# Sequence changes in a nanobody modelled against a PepSY domain-containing protein

The target is a PepSY domain-containing protein from Chloroflexota: MDPKTIKSISAQIYRQFPEMSGIAPKVRARPVPESQRAFKKPAAPTYLLNYQTKAALPEGKSISRWVRVVVDAQGKIIKITTSH

The starting nanobody, numbered sequentially like the target, is: QVQLQESGGGLVQAGGSLRLSCAASGNSFSNYYYGWYRQAPGKERELVASIAPGMRPNYADSVKGRFTISRDNAKNTVYLQMNSLKPEDTAVYYCAASRIVISPSPREIDFRYTYWGQGTQVTVSS

Co-folded model of the target and the binder:
């Protein structure tokens, strides 16, 4: 995936989830399900961007916070999933 | 099924203000992520502002500090207050609603199921 596209997606995510600012996502291509390939539908590849950090809690504790973003090959956001 | 109708667009001089309204009809107004998008001629549609239950409003850098998104649950309406308008803000403005899937935890916003209004023209003259 093009680094410019990752930067553009990340800018939107940082606006919506300020706690993720400055965090580089882990990027993975999502496989096309075998059933979709068997039906000859040209499924464009999608990508998963995973933003993760730890949020401070009282008494020195922390909690893992994550935002996972599914995008198409053009960087259009298809889905956002959050830890809460 | 959500139907969206935008209103409040028009011609305004630079430095002026407009308030856009997006009236939503259908079930469950509060279970949606709402966005205002804009598209200028020859340009791609871009997200301007968004609001969802339990989330802070989000703004594009180009409008931050000038635009305010809000919602009125009693009227099933989302607003975009646009102040200090610039000619660069000239575009068709679209309201969009994307379903929030609640049943699985974690929370999920699925933009594949986005409903769009027909758009309202905003023209800012110099």
């Amino acid at each position: 995936m093009d680094p410019k596209t990752i930067k553009s997606i990340s800018a939107q995510i940082y606006r919506q989830f300020p706690e993720m600012s400055g965090i580089a996502p882990k990027v993975r291509a999502r496989p096309v399900p075998e059933s979709q390939r068997a039906f000859k539908k040209p499924a464009a590849p999608t990508y998963l961007l995973n933003y993760q950090t730890k949020a401070a809690l009282p008494e020195g504790k922390s909690i893992s916070r994550w935002v996972r973003v599914v995008v198409d090959a053009q960087g259009k956001i298809i889905k956002i999933t959050t830890s809460h | 099924q959500v139907q969206l109708q935008e209103s409040g667009g028009g011609l305004v001089q630079a430095g002026g203000s407009l308030r856009l309204s997006c009236a939503a009809s259908g079930n469950s107004f509060s279970n949606y992520y709402y966005g205002w998008y804009r598209q200028a001629p020859g340009k791609e549609r871009e997200l301007v502002a968004s609001i969802a239950p339990g989330m802070r409003p989000n703004y594009a850098d180009s409008v931050k500090g000038r635009f305010t998104i809000s919602r009125d649950n009693a009227k099933n309406t989302v607003y975009l207050q646009m102040n200090s308008l610039k000619p660069e803000d000239t575009a068709v403005y679209y309201c969009a609603a994307s379903r929030i899937v609640i049943s699985p935890s974690p929370r999920e916003i699925d933009f594949r199921y986005t409903y769009w209004g027909q758009g309202t023209q905003v023209t800012v003259s110099s």

All structures and shifts in binding described here are computed, not measured.

Step 1. R56N and N58D alter the binder's CDR2, where R56 has no steady contact and N58 packs against target R15 and Q16, hydrogen bonding to the Q16 backbone. The prediction flags the pair as probably tighter than the starting design, and it becomes the current lead. N56 forms a backbone-to-backbone hydrogen bond with target Q16 and packs against Q16 and P18, while D58 makes a salt bridge with R15 and rests on Q12 and Q16. Binder Y33 and Y59 lose their hydrogen bonds to this helix. Removing a positive charge and adding a negative one plausibly suits the area around target R15.

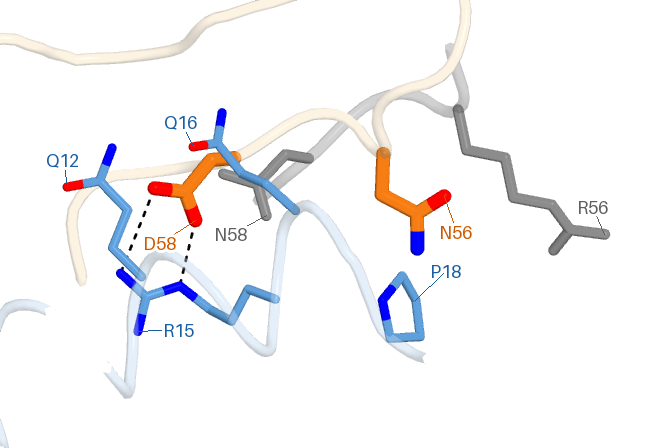
R56N and N58D beside target Q12, R15, Q16 and P18, with old side chains gray, new ones orange and target residues blue. Throughout, dashed lines are the polar contacts of just the one model drawn; the text follows the consensus of the predictions, so the two can differ.

Step 2. Y33R replaces a CDR1 tyrosine that grazes target Q16, and R107Q replaces a CDR3 arginine that packs on target H84 and pairs backbones with T82. The modelled interface is plausibly far less stable than the current lead's, so neither change is kept. No reliable binding pose emerges. A new positive charge near target R15 or lost packing on H84 could be responsible.

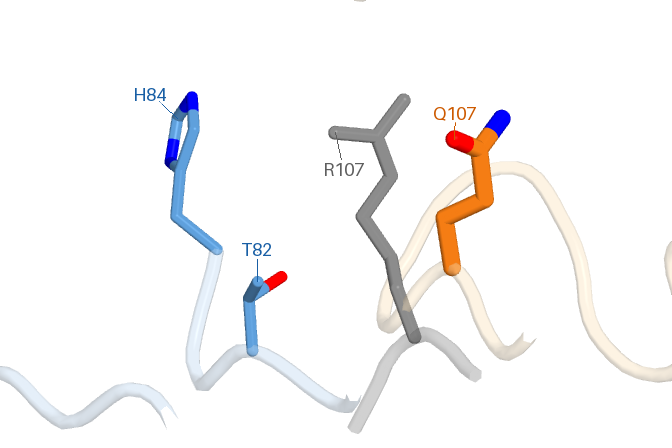
R107Q with target T82 and H84.

Step 3. F111L changes a CDR3 residue that packs against target I77, I78, K79 and I80 and hydrogen bonds to the I78 backbone. If we introduce it, we see much looser predicted binding, and the lead stays. The binder's placement becomes uncertain. Leucine is hydrophobic too, but probably covers this isoleucine-rich patch less fully than a flat aromatic ring.

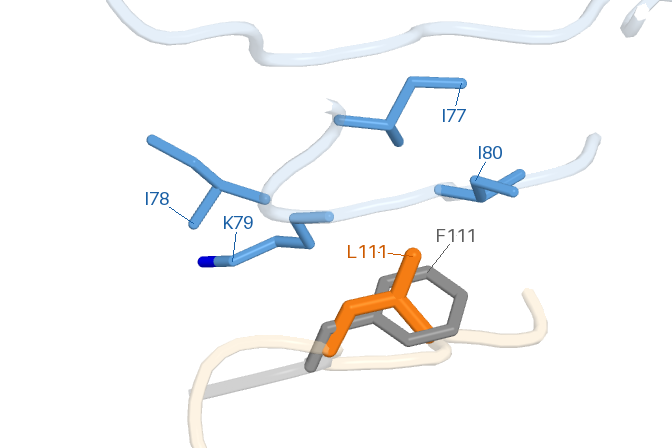
F111L with target I77, I78, K79 and I80.

Step 4. D58P is combined with R112F. Binder D58 holds the salt bridge to target R15, and R112, in CDR3, packs on target I78 close to the like charge of K79. In this model, the pair appears to leave the binder far worse at binding, and it is dropped. No dependable pose is found. Proline cannot form the salt bridge and restricts the backbone, though the phenylalanine may also contribute.

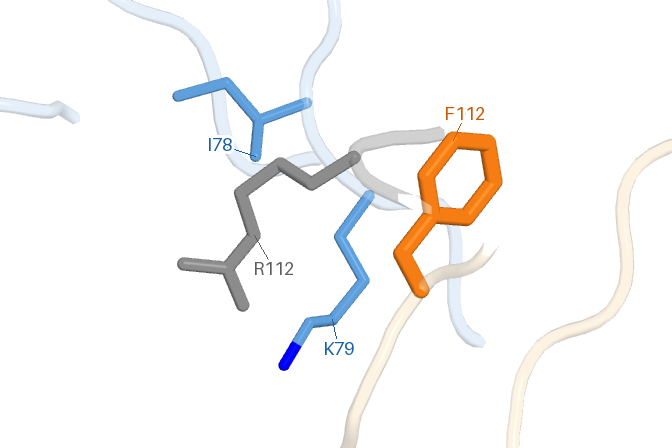
R112F superposed on the earlier pose, with target I78 and K79.

Step 5. G54L enlarges a CDR2 glycine that only brushes target F17, and I109L changes a CDR3 residue that pairs backbones with target I80. The combination is predicted to be strongly unfavorable for binding and is set aside. The model settles on no pose, and the contacts do not explain why. Isoleucine favors an extended strand more than leucine does, which may matter at binder position 109.

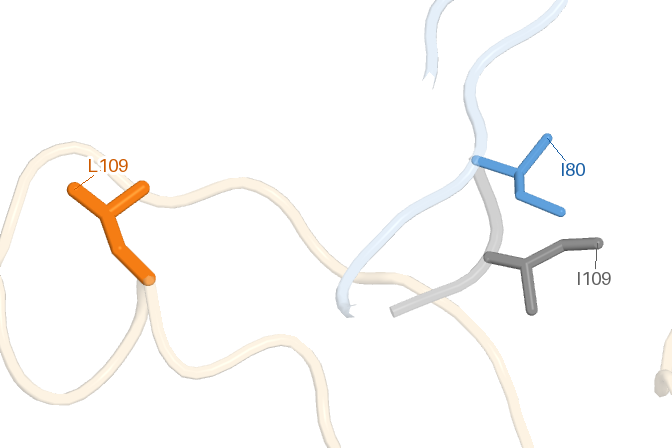
I109L superposed on the earlier pose, with target I80.

Step 6. N56P and F111W alter the binder residues lying against target Q16 and P18 and against target I77 to I80, respectively. The prediction flags this variant as probably much looser than the current lead, which stands. No trustworthy pose results. Proline has no backbone NH to donate a hydrogen bond, and tryptophan may be too large for the phenylalanine's site; either could account for the loss.

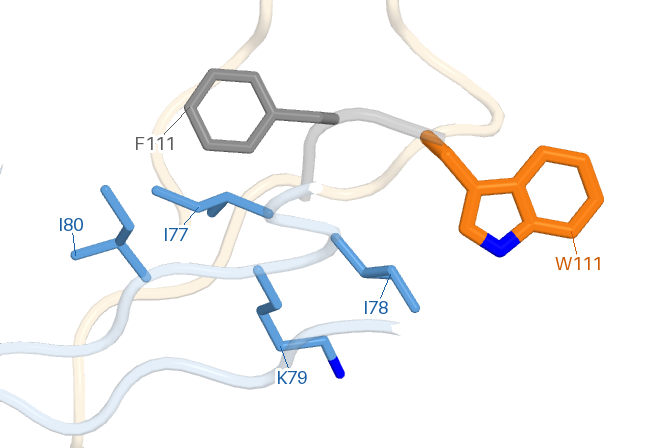
F111W superposed on the earlier pose, with target I77, I78, K79 and I80.

Step 7. P106I and R112N both fall in CDR3, where P106 packs on target W66, T81 and S83, and R112 lies on I78 near K79. The computed interface is plausibly more stable, and both changes are carried forward. I106 still packs on W66 and T81, and its backbone hydrogen bonds to target H84, as do the backbones of binder S103 and S105. Binder E108 gains a hydrogen bond to target T81, while N112 scarcely reaches I78. Removing proline may let the loop settle along the target's end, and removing arginine probably relieves repulsion from K79.

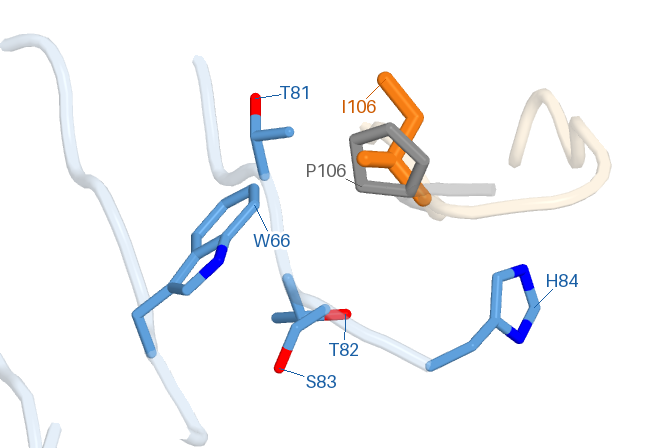
P106I with target W66, T81, T82, S83 and H84.

Step 8. V101R and S103T are also in CDR3. V101 has no consistent contact, and the S103 backbone hydrogen bonds to target H84. Introducing both gives tighter predicted binding and a new lead. R101 likewise stays clear of the target, T103 keeps the bond, and binder E108 now packs on target T81. These small differences do not clearly explain the gain, which may come from the loop's shape.

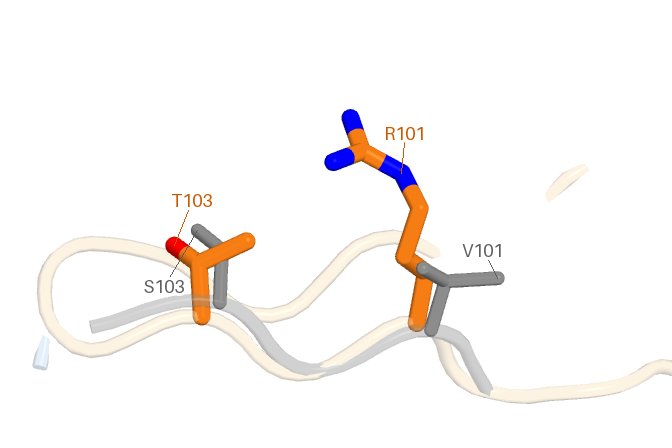
S103T and V101R, with no target residue near enough to be drawn.

Step 9. S50Q and Y59M change CDR2, where S50 hydrogen bonds to target Q16 and Y59 lightly touches R15. In this model, they appear to make the binder much worse at binding, and neither is retained. Both new residues lack steady contacts. Binder N56 trades its backbone pairing with target Q16 for a different hydrogen bond and leaves P18, and D58 stops packing on R15. Glutamine may be too long to reproduce serine's bond.

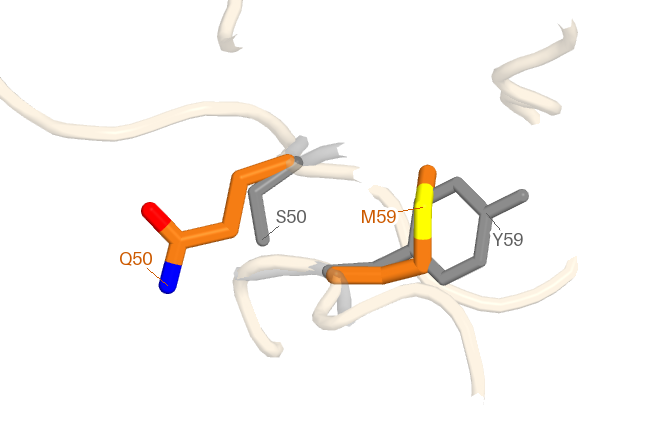
S50Q and Y59M, with the old binder superposed on the new pose and no target residue near enough to be drawn.

Step 10. S50R replaces the same partner of target Q16, and D110Y replaces a CDR3 aspartate that packs on target K79 and forms a salt bridge with it. The pair is computed to be highly unfavorable for binding, so the lead is unchanged. R50 makes no lasting contact, binder N56 loses its backbone pairing with Q16, and D58 its packing on R15. Y110 still packs on K79, and binder E108 takes over the salt bridge. That compensation suggests, without proving, that the damage lies mainly in CDR2.

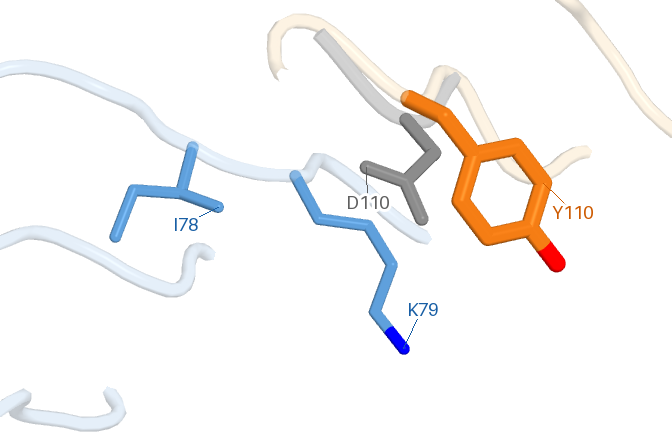
D110Y with target I78 and K79.

Step 11. Y33T and S50V change two binder residues beside target Q16, the first in glancing contact and the second hydrogen bonded. The prediction flags them as probably far looser than the current lead, and they are discarded. T33 has no steady contact, V50 hardly reaches Q16, and binder N56 loses its backbone bond and packing at target Q16 and P18. Valine's side chain cannot hydrogen bond, which may loosen the whole CDR2 site.

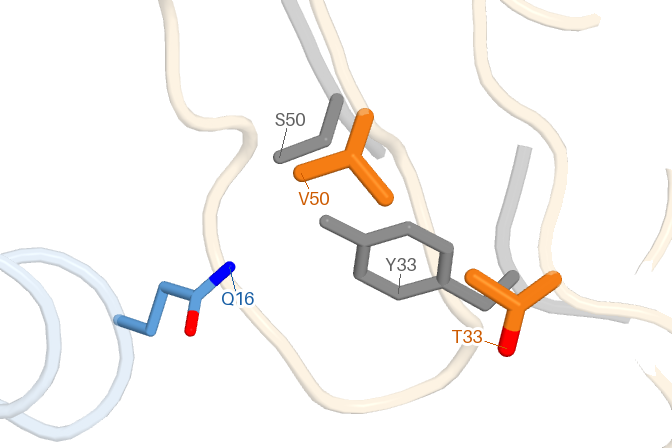
S50V and Y33T with target Q16.

Step 12. N56Q lengthens the binder residue on target Q16 and P18, and F111V shrinks the one on target I77, I78 and I80. The predicted interface is plausibly much less stable, and the lead holds. The model cannot place the binder with confidence. Both ends of the interface are altered together, so the effects cannot be separated here.

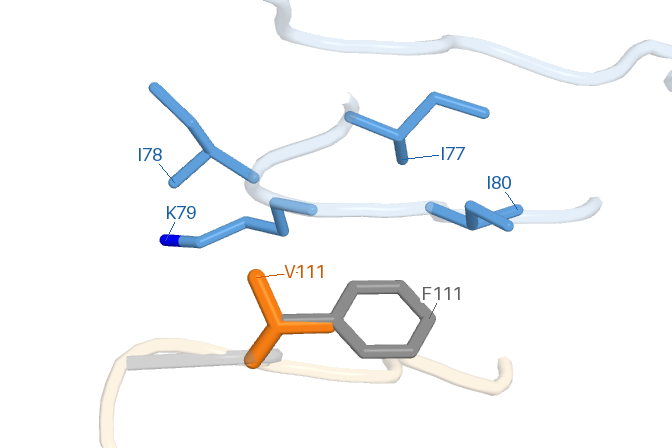
F111V with target I77, I78, K79 and I80.

Step 13. D110E adds a methylene to the binder aspartate that packs and forms a salt bridge with target K79. If we introduce it, the model shows looser binding, so D110 stays. E110 preserves the salt bridge but not the packing, and binder N56 slips off target P18. Charge alone seems insufficient, and the shorter side chain probably fits better.

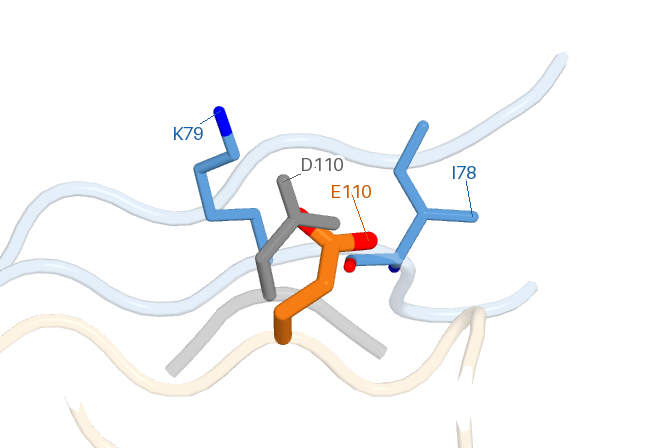
D110E with target I78 and K79.

Step 14. D58Y replaces the binder aspartate that packs on target R15 and Q16 and pairs with R15's charge, while N112V changes a residue at the fringe of target I78. In this model, the binder appears far worse at binding, and the variant is dropped. It has no well-defined pose. Losing the salt bridge is the likelier cause, since N112 contributes little contact.

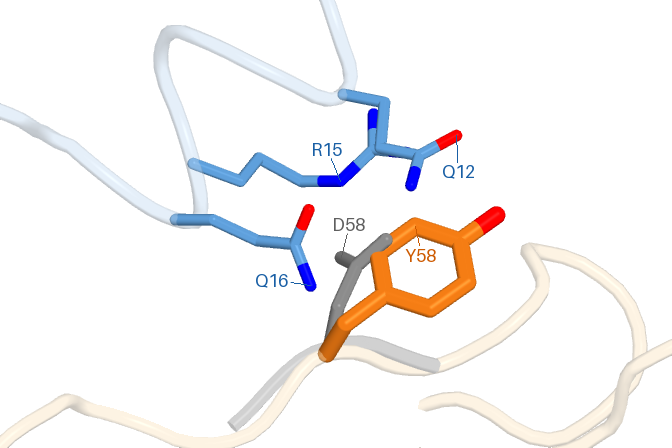
D58Y superposed on the earlier pose, with target Q12, R15 and Q16.

Step 15. G54H adds a side chain where the binder's glycine just brushes target F17. The change is predicted to be favorable for binding and joins the current lead. H54 lightly touches target F17 and T82, and binder R107 gains a hydrogen bond to target H84, although D58 packs less on R15. Histidine may fill a gap between the two contact areas, but its own contacts are too faint to establish this. Added bulk is evidently tolerable here, so size alone is unlikely to explain step 5.

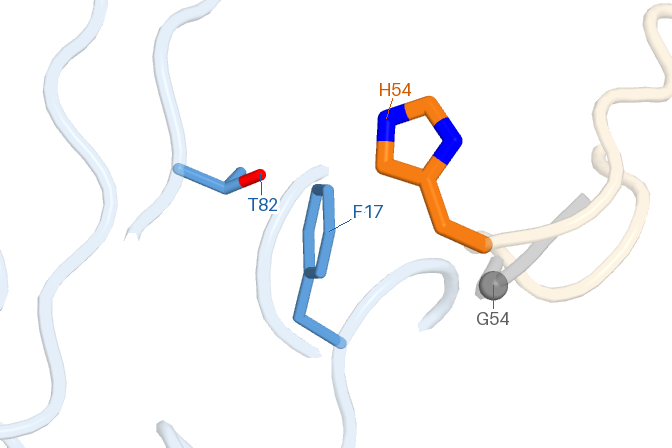
G54H with target F17 and T82.

Step 16. M55R replaces a CDR2 methionine packed on target Q16 and F17. R107M replaces the arginine that packs and hydrogen bonds with target H84 and pairs backbones with T82. The prediction flags the pair as probably looser than the current lead, which is retained. R55 keeps F17 and forms a salt bridge with target E19, but sits near target R65. M107 holds T82 but leaves H84. Binder Y33 regains its bond to target Q16, while N56 loses its backbone bond and packing there. Repulsion and lost contacts apparently outweigh the new salt bridge.

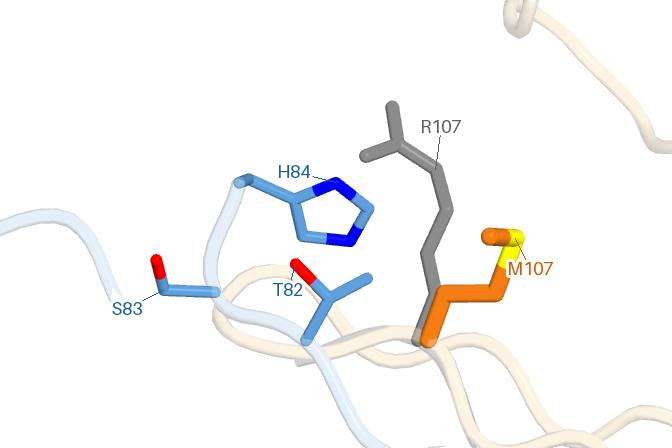
R107M with target T82, S83 and H84.

Step 17. F111V, now made alone, shortens the binder side chain covering target I77, I78 and I80. The modelled interface is plausibly far less stable, and F111 is kept. V111 retains the backbone bond and packing at I78 but reaches neither I77 nor I80, and binder E108 stops packing on target T81. Backbone pairing apparently cannot make up for the missing hydrophobic contact, and this change could suffice to explain step 12.

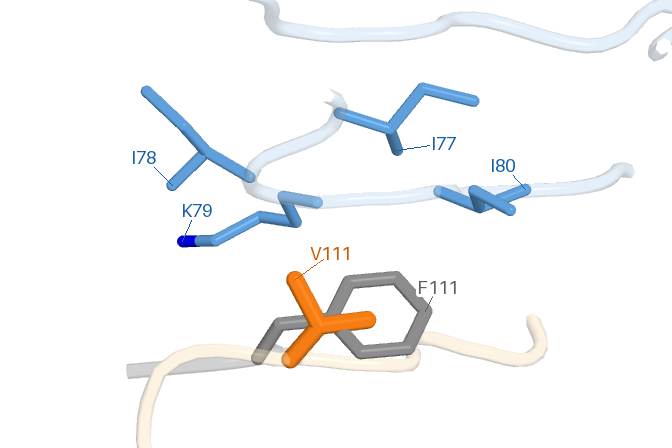
F111V with target I77, I78, K79 and I80.

Step 18. S50H and F111L change the binder's hydrogen-bond partner for target Q16 and its ring on target I77, I78 and I80. Introducing both gives looser predicted binding, and neither is adopted. H50 keeps the bond to Q16, and L111 holds I77 and I78 but misses I80, the likely cost. The drop is smaller than in step 3, perhaps because the lead has gained other contacts since.

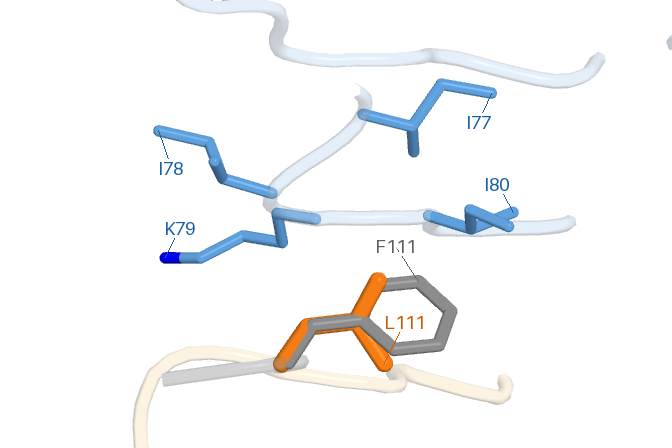
F111L with target I77, I78, K79 and I80.

Step 19. D58P and D110W remove the binder aspartates that form a salt bridge with target R15 and pack on target K79, respectively. In this model, they appear to leave the binder much worse at binding, and the lead stays. The pose shifts: P58 has no steady contact, W110 only grazes target R65, and binder M55 loses its packing on Q16 and N56 its bonds to R15 and Q16. The two acids plausibly help orient the binder against these basic residues.

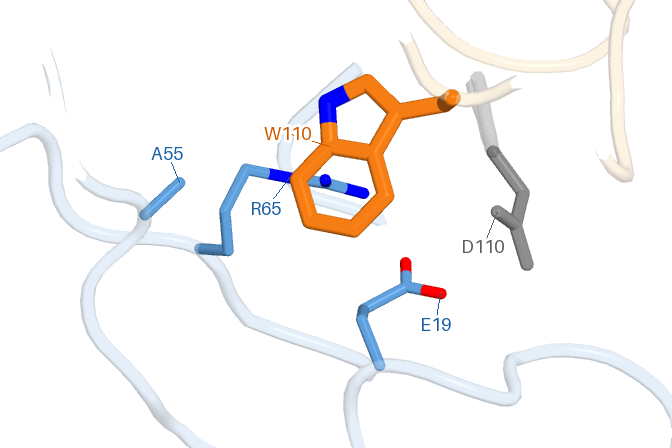
D110W with target E19, A55 and R65, the old binder superposed on the new pose.

The best design overall is the lead from step 15, carrying G54H, R56N, N58D, V101R, S103T, P106I and R112N. It is predicted to bind far better than the start, with a confidently modelled interface.

Its sequence is: QVQLQESGGGLVQAGGSLRLSCAASGNSFSNYYYGWYRQAPGKERELVASIAPHMNPDYADSVKGRFTISRDNAKNTVYLQMNSLKPEDTAVYYCAASRIRITPSIREIDFNYTYWGQGTQVTVSS

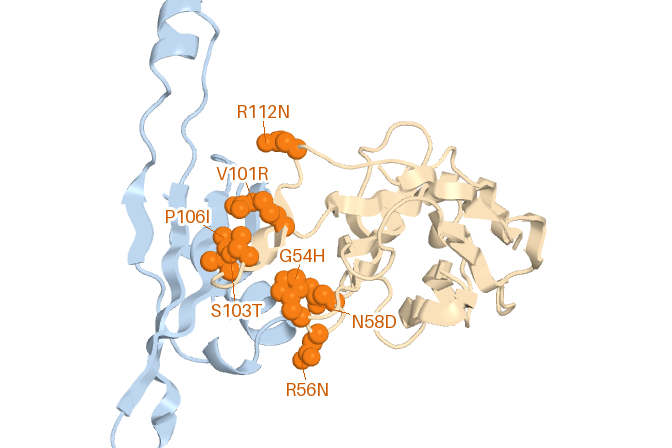
The final complex, with the target pale blue, the binder pale orange and side chains that differ from the start as orange spheres.

The predictions favor a binder that holds two parts of this target. Along target I78 to H84, CDR3 pairs through its backbone at positions 105, 107, 109 and 111. Phenylalanine is preferred at binder 111, where it spans target I77, I78 and I80; leucine and valine cover less. The favored design also has a hydrophobic I106 on target W66 and T81, R107 against H84, E108 on K79 and T81, and a short acid, D110, beside K79.

At the target's helix, the predictions favor an acid at binder 58 facing R15, asparagine at 56 against Q16 and P18, methionine at 55 on F17, and histidine over glycine at 54. Binder 50 appears to need a hydrogen bond to Q16, which serine supplies. They argue against proline at 56 or 58, extra positive charge near target R15, R65 or K79, and changes that pull N56 from the helix, although most of these inferences rest on paired changes.